# Side-chain changes in a nanobody designed against a Eubacterium phosphoesterase

The target is a phosphoesterase from Eubacterium.

Target sequence: MKERGDNMRILVISDSHGQLGNLNEILKEAGKVDRVIHLGDAVGQDEEIREMCGCPVTIVRGNCDFYSKNELVEIVEEENVKIFATHGHRFNVEYSVNDLCNAAREEGCSVALYGHTHVPDVSYCKDVLVMNPGSISRPRQASGRPTYGIVTIGSNGEARADTYSL

Starting nanobody, numbered sequentially like the target: QVQLVESGGGLVQAGGSLRLSCAASGSISSDDAFGWYRQAPGKQRELVAAIYSEDFAMYADSVKGRFTLSRDNAKNTVYLQMNSLKPEDTAVYYCNVEKHDDYWGQGTQVTVSS

Computed backbone of the complex, before any changes:
């Protein structure tokens, strides 16, 4: 249980595609986090990811997770902030975050997390904070560096999202 | 919108081979993963093999070593080479792509006689 007054910190990773070589470094760089959200395309490594993280882990189903029984969408609530977590392939995120944003608002979420594109991004769509952490193993942005995200929630329920490169 | 068309099914004796094709058209890219499923009469549809890229495919334990999945990105076509066929492989075989919607082909019948 988190002490009163400390910010809630959520590590957000995605699109590992069977390659977890960077995860230990990411965990070290992120420092203490209260939970991990993996946005899909874990490709059969769910239990290994849970073991490496050593804290609560939510994993959603990506389009390459053919054997997975994970949900396509998870609603994660922390400090009265509702987070809409999905891989995004069902919401056309390669073209626009509009469908994702609308779905998040329908569920009362103020934060929406997606992956799939392998490109980190933070934006607002209407009143929803939208983040893609990029890929920890197969980046597609110009830098070519693996990326991850952190969602920080203050004690007053204010959320922010930041992406980082290794 | 995606359309998938399976072909290559038929009747074959046990130990024989067949090659299935799944031709995709519409909004398809080299990053789209394809799955092959099968459904025998009275059984649930089951995943047989999936391909994420030319170099990365996964197979159900029941078909490992006998089936090989490949793709031709220029033609947006995936191929399932089925060798050493057994009567237990008898099923309708379906191609699938999971994007905004689930897209399925019409299926192609494979019948393996003993």
């Amino acid at each position: 249980m988190k002490e009163r007054g400390d910010n809630m910190r959520i590590l957000v990773i995605s699109d590992s595609h069977g390659q977890l070589g960077n995860l230990n470094e990411i965990l070290k760089e992120a420092g203490k986090v209260d939970r991990v959200i993996h946005l899909g395309d874990a490709v059969g490594q769910d239990e290994e990811i849970r073991e490496m993280c050593g804290c609560p882990v939510t994993i959603v189903r990506g389009n390459c997770d053919f054997y997975s029984k994970n949900e396509l969408v998870e609603i994660v609530e922390e400090e009265n902030v509702k987070i809409f977590a999905t891989h995004g392939h069902r919401f056309n995120v390669e073209y626009s975050v509009n469908d994702l944003c609308n779905a998040a608002r329908e569920e009362g979420c103020s934060v929406a997390l997606y992956g799939h594109t392998h490109v980190p991004d933070v934006s607002y769509c209407k009143d929803v904070l939208v983040m893609n952490p990029g890929s920890i193993s197969r980046p597609r942005q110009a830098s070519g560096r693996p990326t991850y995200g952190i969602v920080t929630i203050g004690s007053n329920g204010e959320a922010r999202a930041d992406t980082y490169s290794l | 919108q995606v359309q998938l068309v399976e072909s290559g099914g038929g009747l074959v004796q046990a130990g024989g081979s067949l090659r299935l094709s799944c031709a995709a058209s519409g909004s398809i890219s080299s990053d789209d993963a394809f799955g092959w499923y099968r459904q025998a009469p009275g059984k649930q549809r089951e995943l047989v093999a999936a391909i994420y890229s030319e170099d990365f495919a996964m197979y159900a334990d029941s078909v490992k070593g006998r089936f090989t999945l490949s793709r031709d990105n220029a033609k947006n076509t995936v191929y399932l080479q089925m060798n050493s066929l057994k009567p237990e492989d008898t099923a309708v075989y379906y191609c699938n792509v999971e994007k905004h919607d689930d897209y399925w082909g019409q299926g192609t019948q494979v019948t393996v006689s003993s």

All structures and binding changes described here are computed predictions, not experimental observations.

## 1. Position 31

The first mutant changes the nanobody's CDR1, D to N at position 31, and predicted affinity increases greatly. D31 forms a salt bridge with target R140, whereas N31 hydrogen-bonds to target R140 and E94 and, through its backbone, to N63. A neutral amide probably suits a site flanked by opposite charges. This becomes the working design.

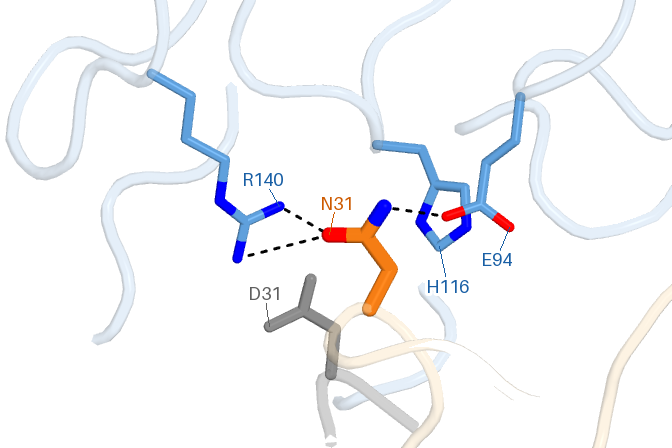
D to N at position 31, with the old side chain gray, the new one orange and target E94, H116 and R140 blue. These views use one predicted model apiece and draw its polar contacts as dashes; a bond that most other predictions lack is treated as absent in the text.

## 2. Position 98

With E to S at position 98 in CDR3, predicted affinity decreases sharply. E98 forms salt bridges with target R61 and R90 and hydrogen-bonds to H89. Serine lacks both the charge and the reach, which may be why the mutant cannot be placed reliably.

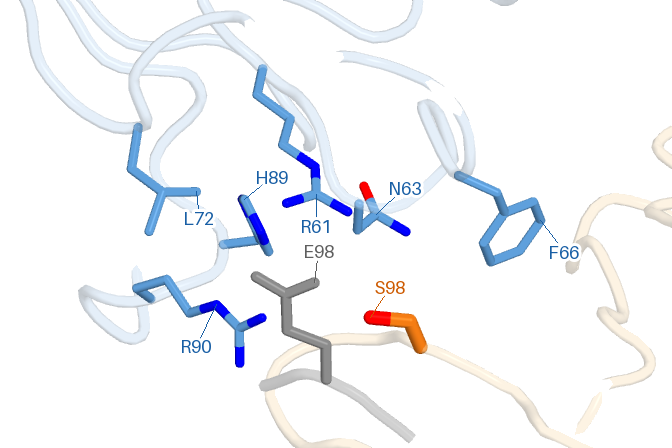
E to S at position 98, near target R61, H89 and R90.

## 3. Positions 98 and 99

Combining E to Q at position 98 with K to L at position 99 brings a large decrease in predicted affinity. The binding mode becomes uncertain. Glutamine keeps glutamate's length without its charge, and leucine cannot replace K99's salt bridge with target E94, so either change could be responsible.

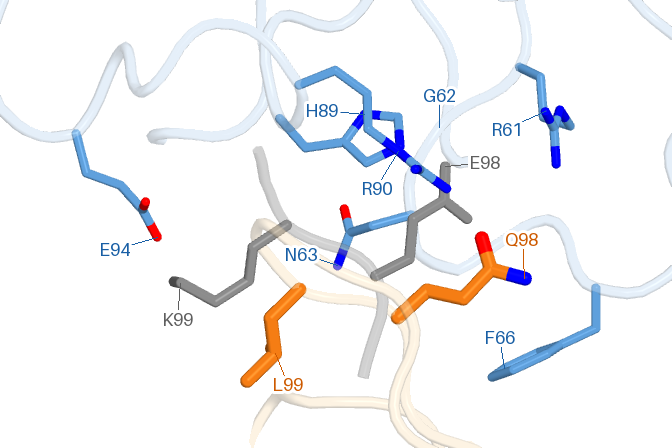
E to Q at position 98 and K to L at position 99, near target R61, R90 and E94.

## 4. Positions 29, 50 and 98

This mutant carries S to F at position 29, A to L at position 50 and E to T at position 98. Predicted affinity decreases steeply, and no dependable complex emerges. Losing E98's charge may suffice, but S29's hydrogen bond to target E94 also becomes impossible, and leucine may crowd target F66.

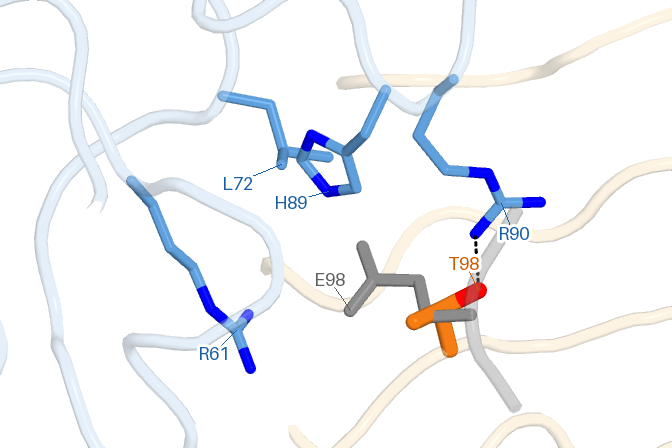
E to T at position 98, near target R61, H89 and R90.

## 5. Positions 30 and 31

After S to G at position 30 and N to Y at position 31, predicted affinity decreases greatly. The mutant's placement is unresolved. S30 only grazes target R140, so the likelier cause is a bulky ring disrupting N31's hydrogen bonds, although glycine could also loosen CDR1.

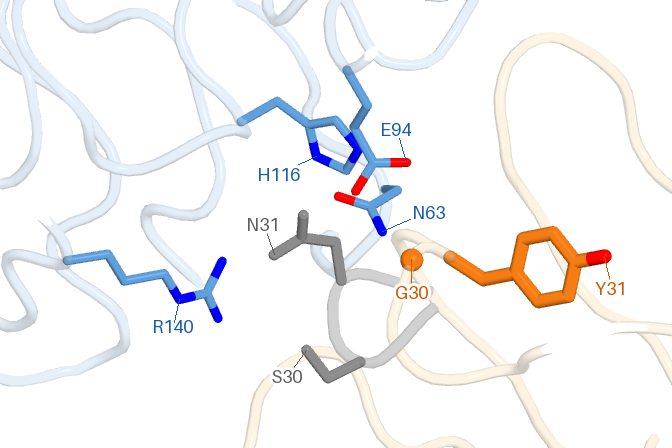
S to G at position 30 and N to Y at position 31, overlaid on the earlier pose near target N63, E94 and R140.

## 6. Positions 33, 34 and 52

The changes A to N at position 33, F to L at position 34 and Y to L at position 52 together decrease predicted affinity sharply. In the working design, A33 rests against target F66, F34 hardly reaches it, and Y52 meets target H17 and C64 while hydrogen-bonding to R140. Without a reliable mutant structure, the cause stays open.

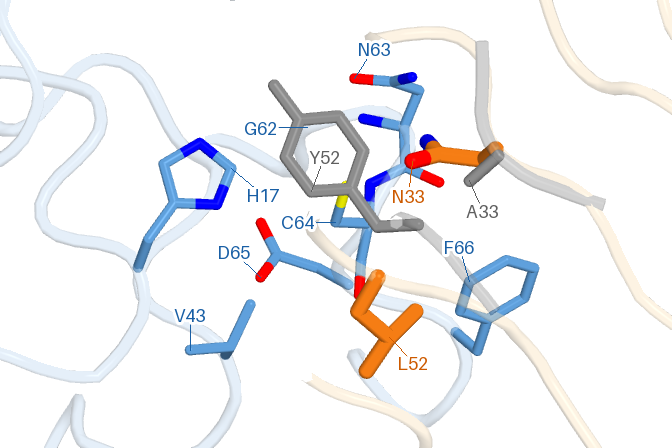
A to N at position 33 and Y to L at position 52, overlaid on the earlier pose near target H17, C64 and F66.

## 7. Positions 31, 32 and 53

For N to T at position 31, D to T at position 32 and S to Q at position 53, the decrease in predicted affinity is large. No clear binding mode remains. Removing D32's charge near target E94 ought to ease repulsion, but threonine may be too short to reproduce N31's hydrogen bonds.

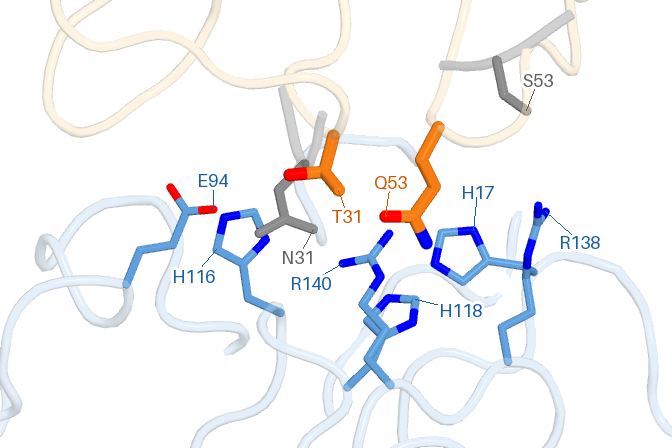
N to T at position 31 and S to Q at position 53, overlaid on the earlier pose near target E94, R138 and R140.

## 8. Position 33

On its own, A to P at position 33 decreases predicted affinity greatly and leaves the complex uncertain. Alanine fits against target F66, and proline's ring may crowd this spot or distort the CDR1 backbone.

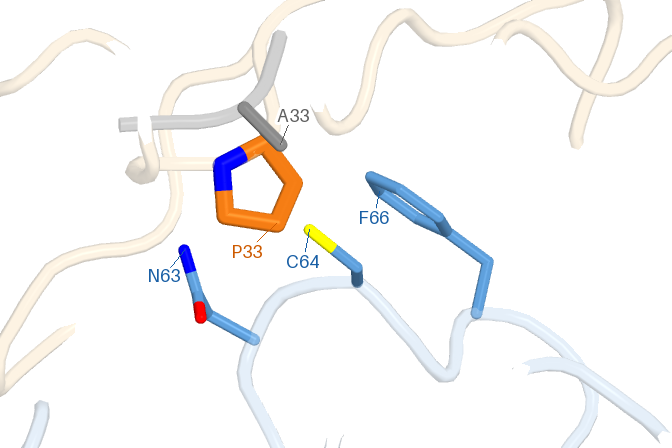
A to P at position 33, overlaid on the earlier pose near target N63, C64 and F66.

## 9. Positions 35, 100 and 102

Predicted affinity decreases steeply with G to D at position 35, H to R at position 100 and D to M at position 102. Although the mutant cannot be positioned confidently, its chemistry suggests problems. It puts charge near target F66, adds a positive group near target R90 and removes D102's salt bridge to that arginine.

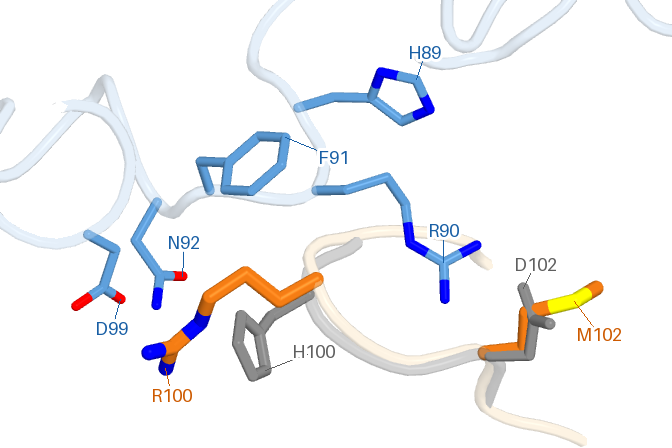
H to R at position 100 and D to M at position 102, overlaid on the earlier pose near target R90 and N92.

## 10. Positions 53 and 100

Pairing S to D at position 53 with H to E at position 100 increases predicted affinity. S53 only skims target R138, whereas D53 forms a salt bridge with it, taking over from the nanobody's D55. E100 makes only light contact, giving up H100's backbone hydrogen bond to target R90 and its packing against N92. Added negative charge near arginines plausibly helps, and both changes enter the working design.

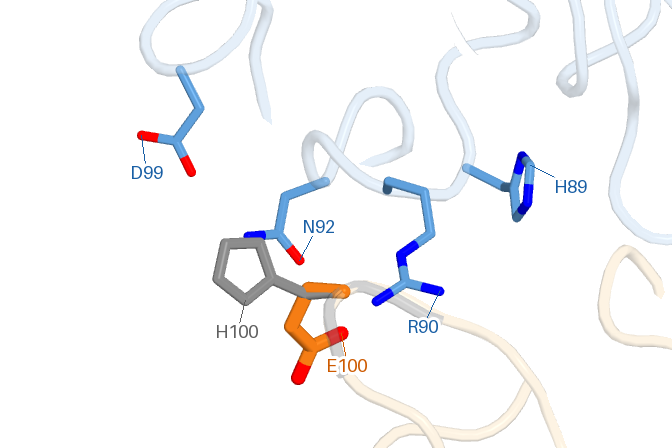
H to E at position 100, near target H89, R90 and N92.

## 11. Positions 56 and 98

With F to L at position 56 and E to D at position 98, predicted affinity decreases. D98 keeps the salt bridges to target R61 and R90 and the hydrogen bond to H89, but loses glutamate's packing against H89 and R90. L56 contacts target H17, where F56 lies against V43. Either smaller side chain may fit less well.

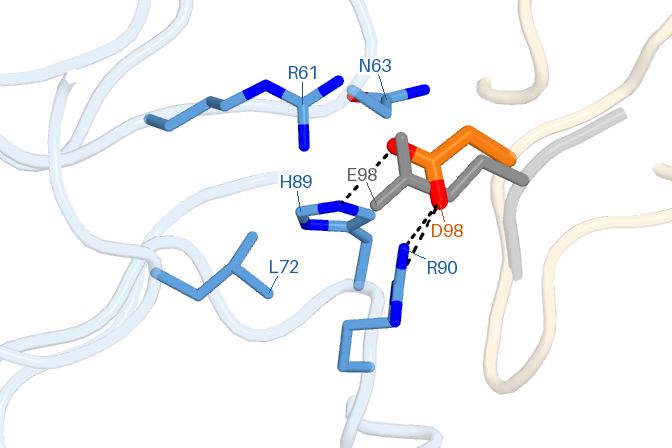
E to D at position 98, near target R61, H89 and R90.

## 12. Position 33

Tested alone, A to N at position 33 produces a large decrease in predicted affinity. N33 still contacts target F66 and gains a hydrogen bond to the backbone of target N63, but the nanobody's K99 loses its backbone bond to target R90. Together with the proline result, this suggests little room for more than alanine.

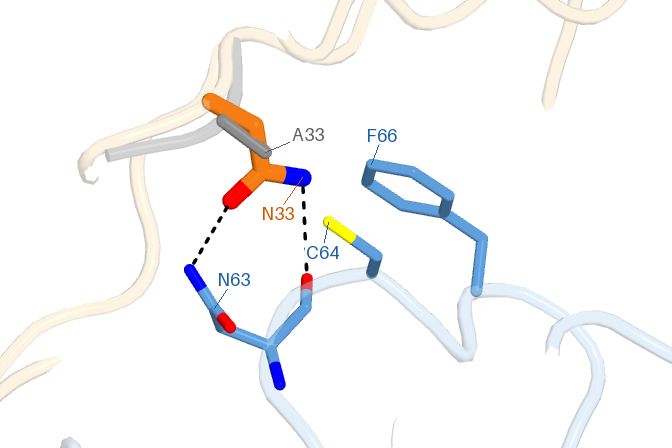
A to N at position 33, near target N63, C64 and F66.

## 13. Positions 35 and 59

Changing G to L at position 35 and Y to R at position 59 decreases predicted affinity. L35 gains contact with target F66 while the nanobody's framework L47 loses it, so the added bulk may merely displace a neighbour. Position 59 only brushes target Y67, before and after.

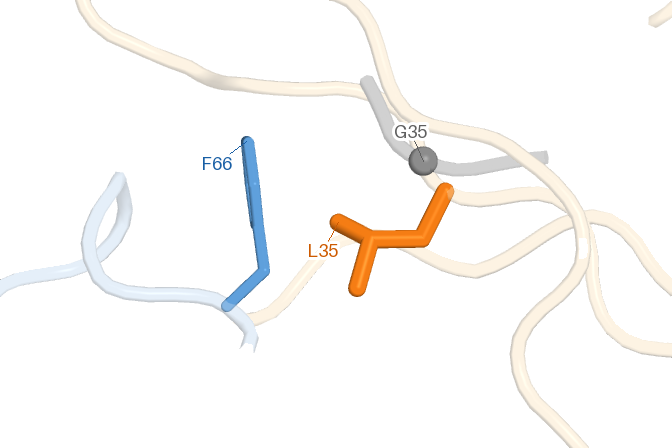
G to L at position 35, beside target F66.

## 14. Positions 29, 52 and 98

The next mutant has S to Y at position 29, Y to T at position 52 and E to D at position 98. Predicted affinity decreases greatly, with no trustworthy structure. D98 keeps its salt bridges in mutant 11, so the other changes probably contribute. Y29 may be too bulky beside target E94, and T52 too short to reach target H17 and C64.

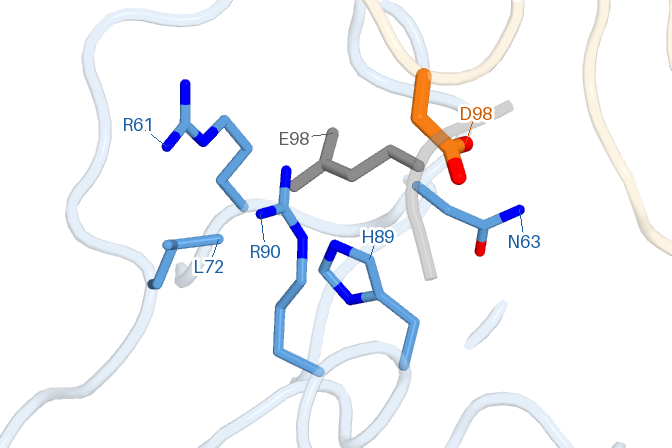
E to D at position 98, near target R61, H89 and R90.

## 15. Positions 31, 56 and 102

Together, N to D at position 31, F to Y at position 56 and D to L at position 102 decrease predicted affinity sharply. D31 regains the salt bridge to target R140 but loses the bonds to N63 and E94, consistent with mutant 1. Y56 still meets target V43, while L102 gives up the salt bridge to target R90 and finds no lasting partner.

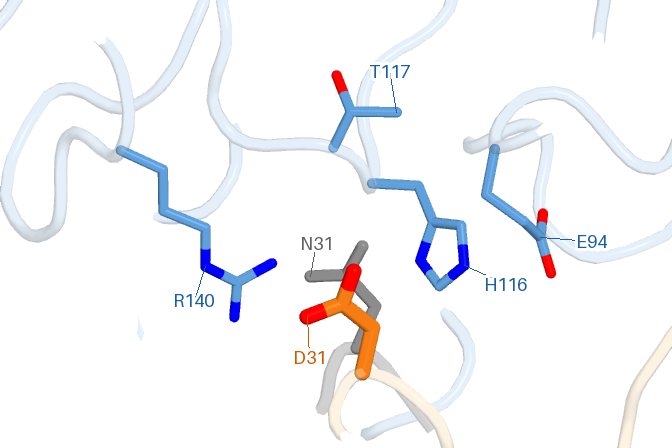
N to D at position 31, near target E94, H116 and R140.

## 16. Positions 30, 52 and 58

When S to W at position 30 joins Y to M at position 52 and M to L at position 58, predicted affinity increases. W30 lies against target H118 and R140, far more contact than serine makes. M52 retains target H17 and C64 without tyrosine's hydrogen bond to R140, and L58 keeps target Y67 but leaves F66. The nanobody's N31 shifts from target E94 to hydrogen-bond with H116. Tryptophan's broad ring may explain the gain, though no mutant isolates it. All three changes join the working design.

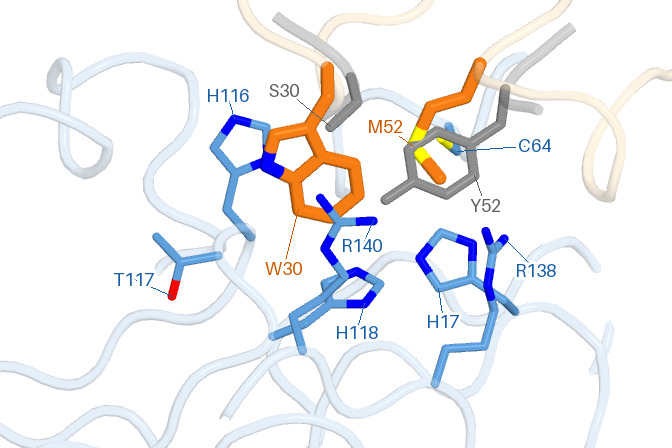
S to W at position 30 and Y to M at position 52, near target H17, C64, H118 and R140.

## 17. Positions 30, 31 and 53

A large decrease in predicted affinity follows W to Y at position 30, N to E at position 31 and D to R at position 53. The mutant's binding mode is uncertain. Y30 offers a smaller ring, E31 restores negative charge near target E94, and R53 replaces attraction to target R138 with likely repulsion.

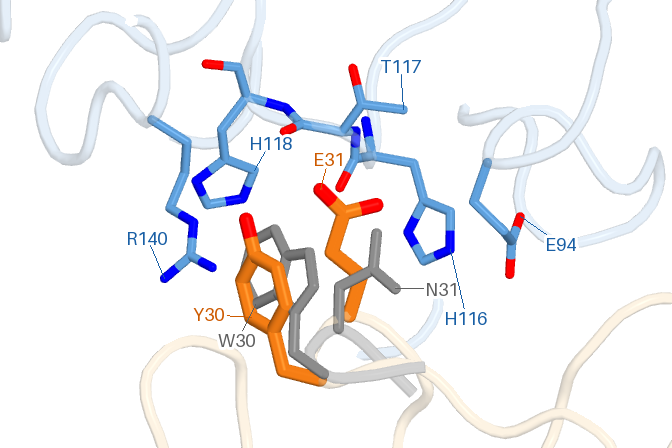
W to Y at position 30 and N to E at position 31, overlaid on the earlier pose near target E94, H118 and R140.

## What the predictions favor

The best design is mutant 16, which includes the changes from mutants 1 and 10. Its interface is modelled with confidence, and its predicted affinity is far above that of the starting nanobody.

Final sequence: QVQLVESGGGLVQAGGSLRLSCAASGSISWNDAFGWYRQAPGKQRELVAAIMDEDFALYADSVKGRFTLSRDNAKNTVYLQMNSLKPEDTAVYYCNVEKEDDYWGQGTQVTVSS

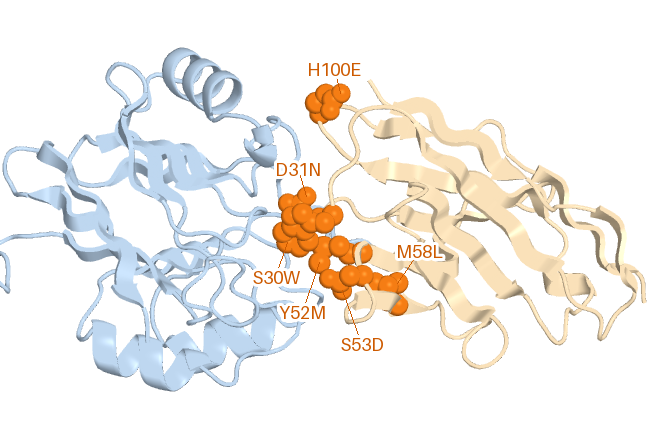
The final complex, with the target pale blue, the nanobody pale orange and side chains that differ from the start as orange spheres.

The clearest preferences come from single changes. The predictions favor glutamate at nanobody position 98 facing target R61, H89 and R90, neutral asparagine at 31 near target N63 and H116, and small alanine at 33 against target F66.

Combined changes give more tentative support to acidic residues at 53, for target R138, and at 100 and 102, near target R90, and to lysine at 99 opposite target E94. Nonpolar contact comes from the nanobody's W30 against target H118 and R140, M52 against H17 and C64, F56 against V43, C64 and F66, and L47 and L58 against Y67.

The changes to avoid are those that shorten or neutralize E98, put negative charge at 31, crowd target F66 from positions 33 or 35, or bring positive charge toward the target's arginines.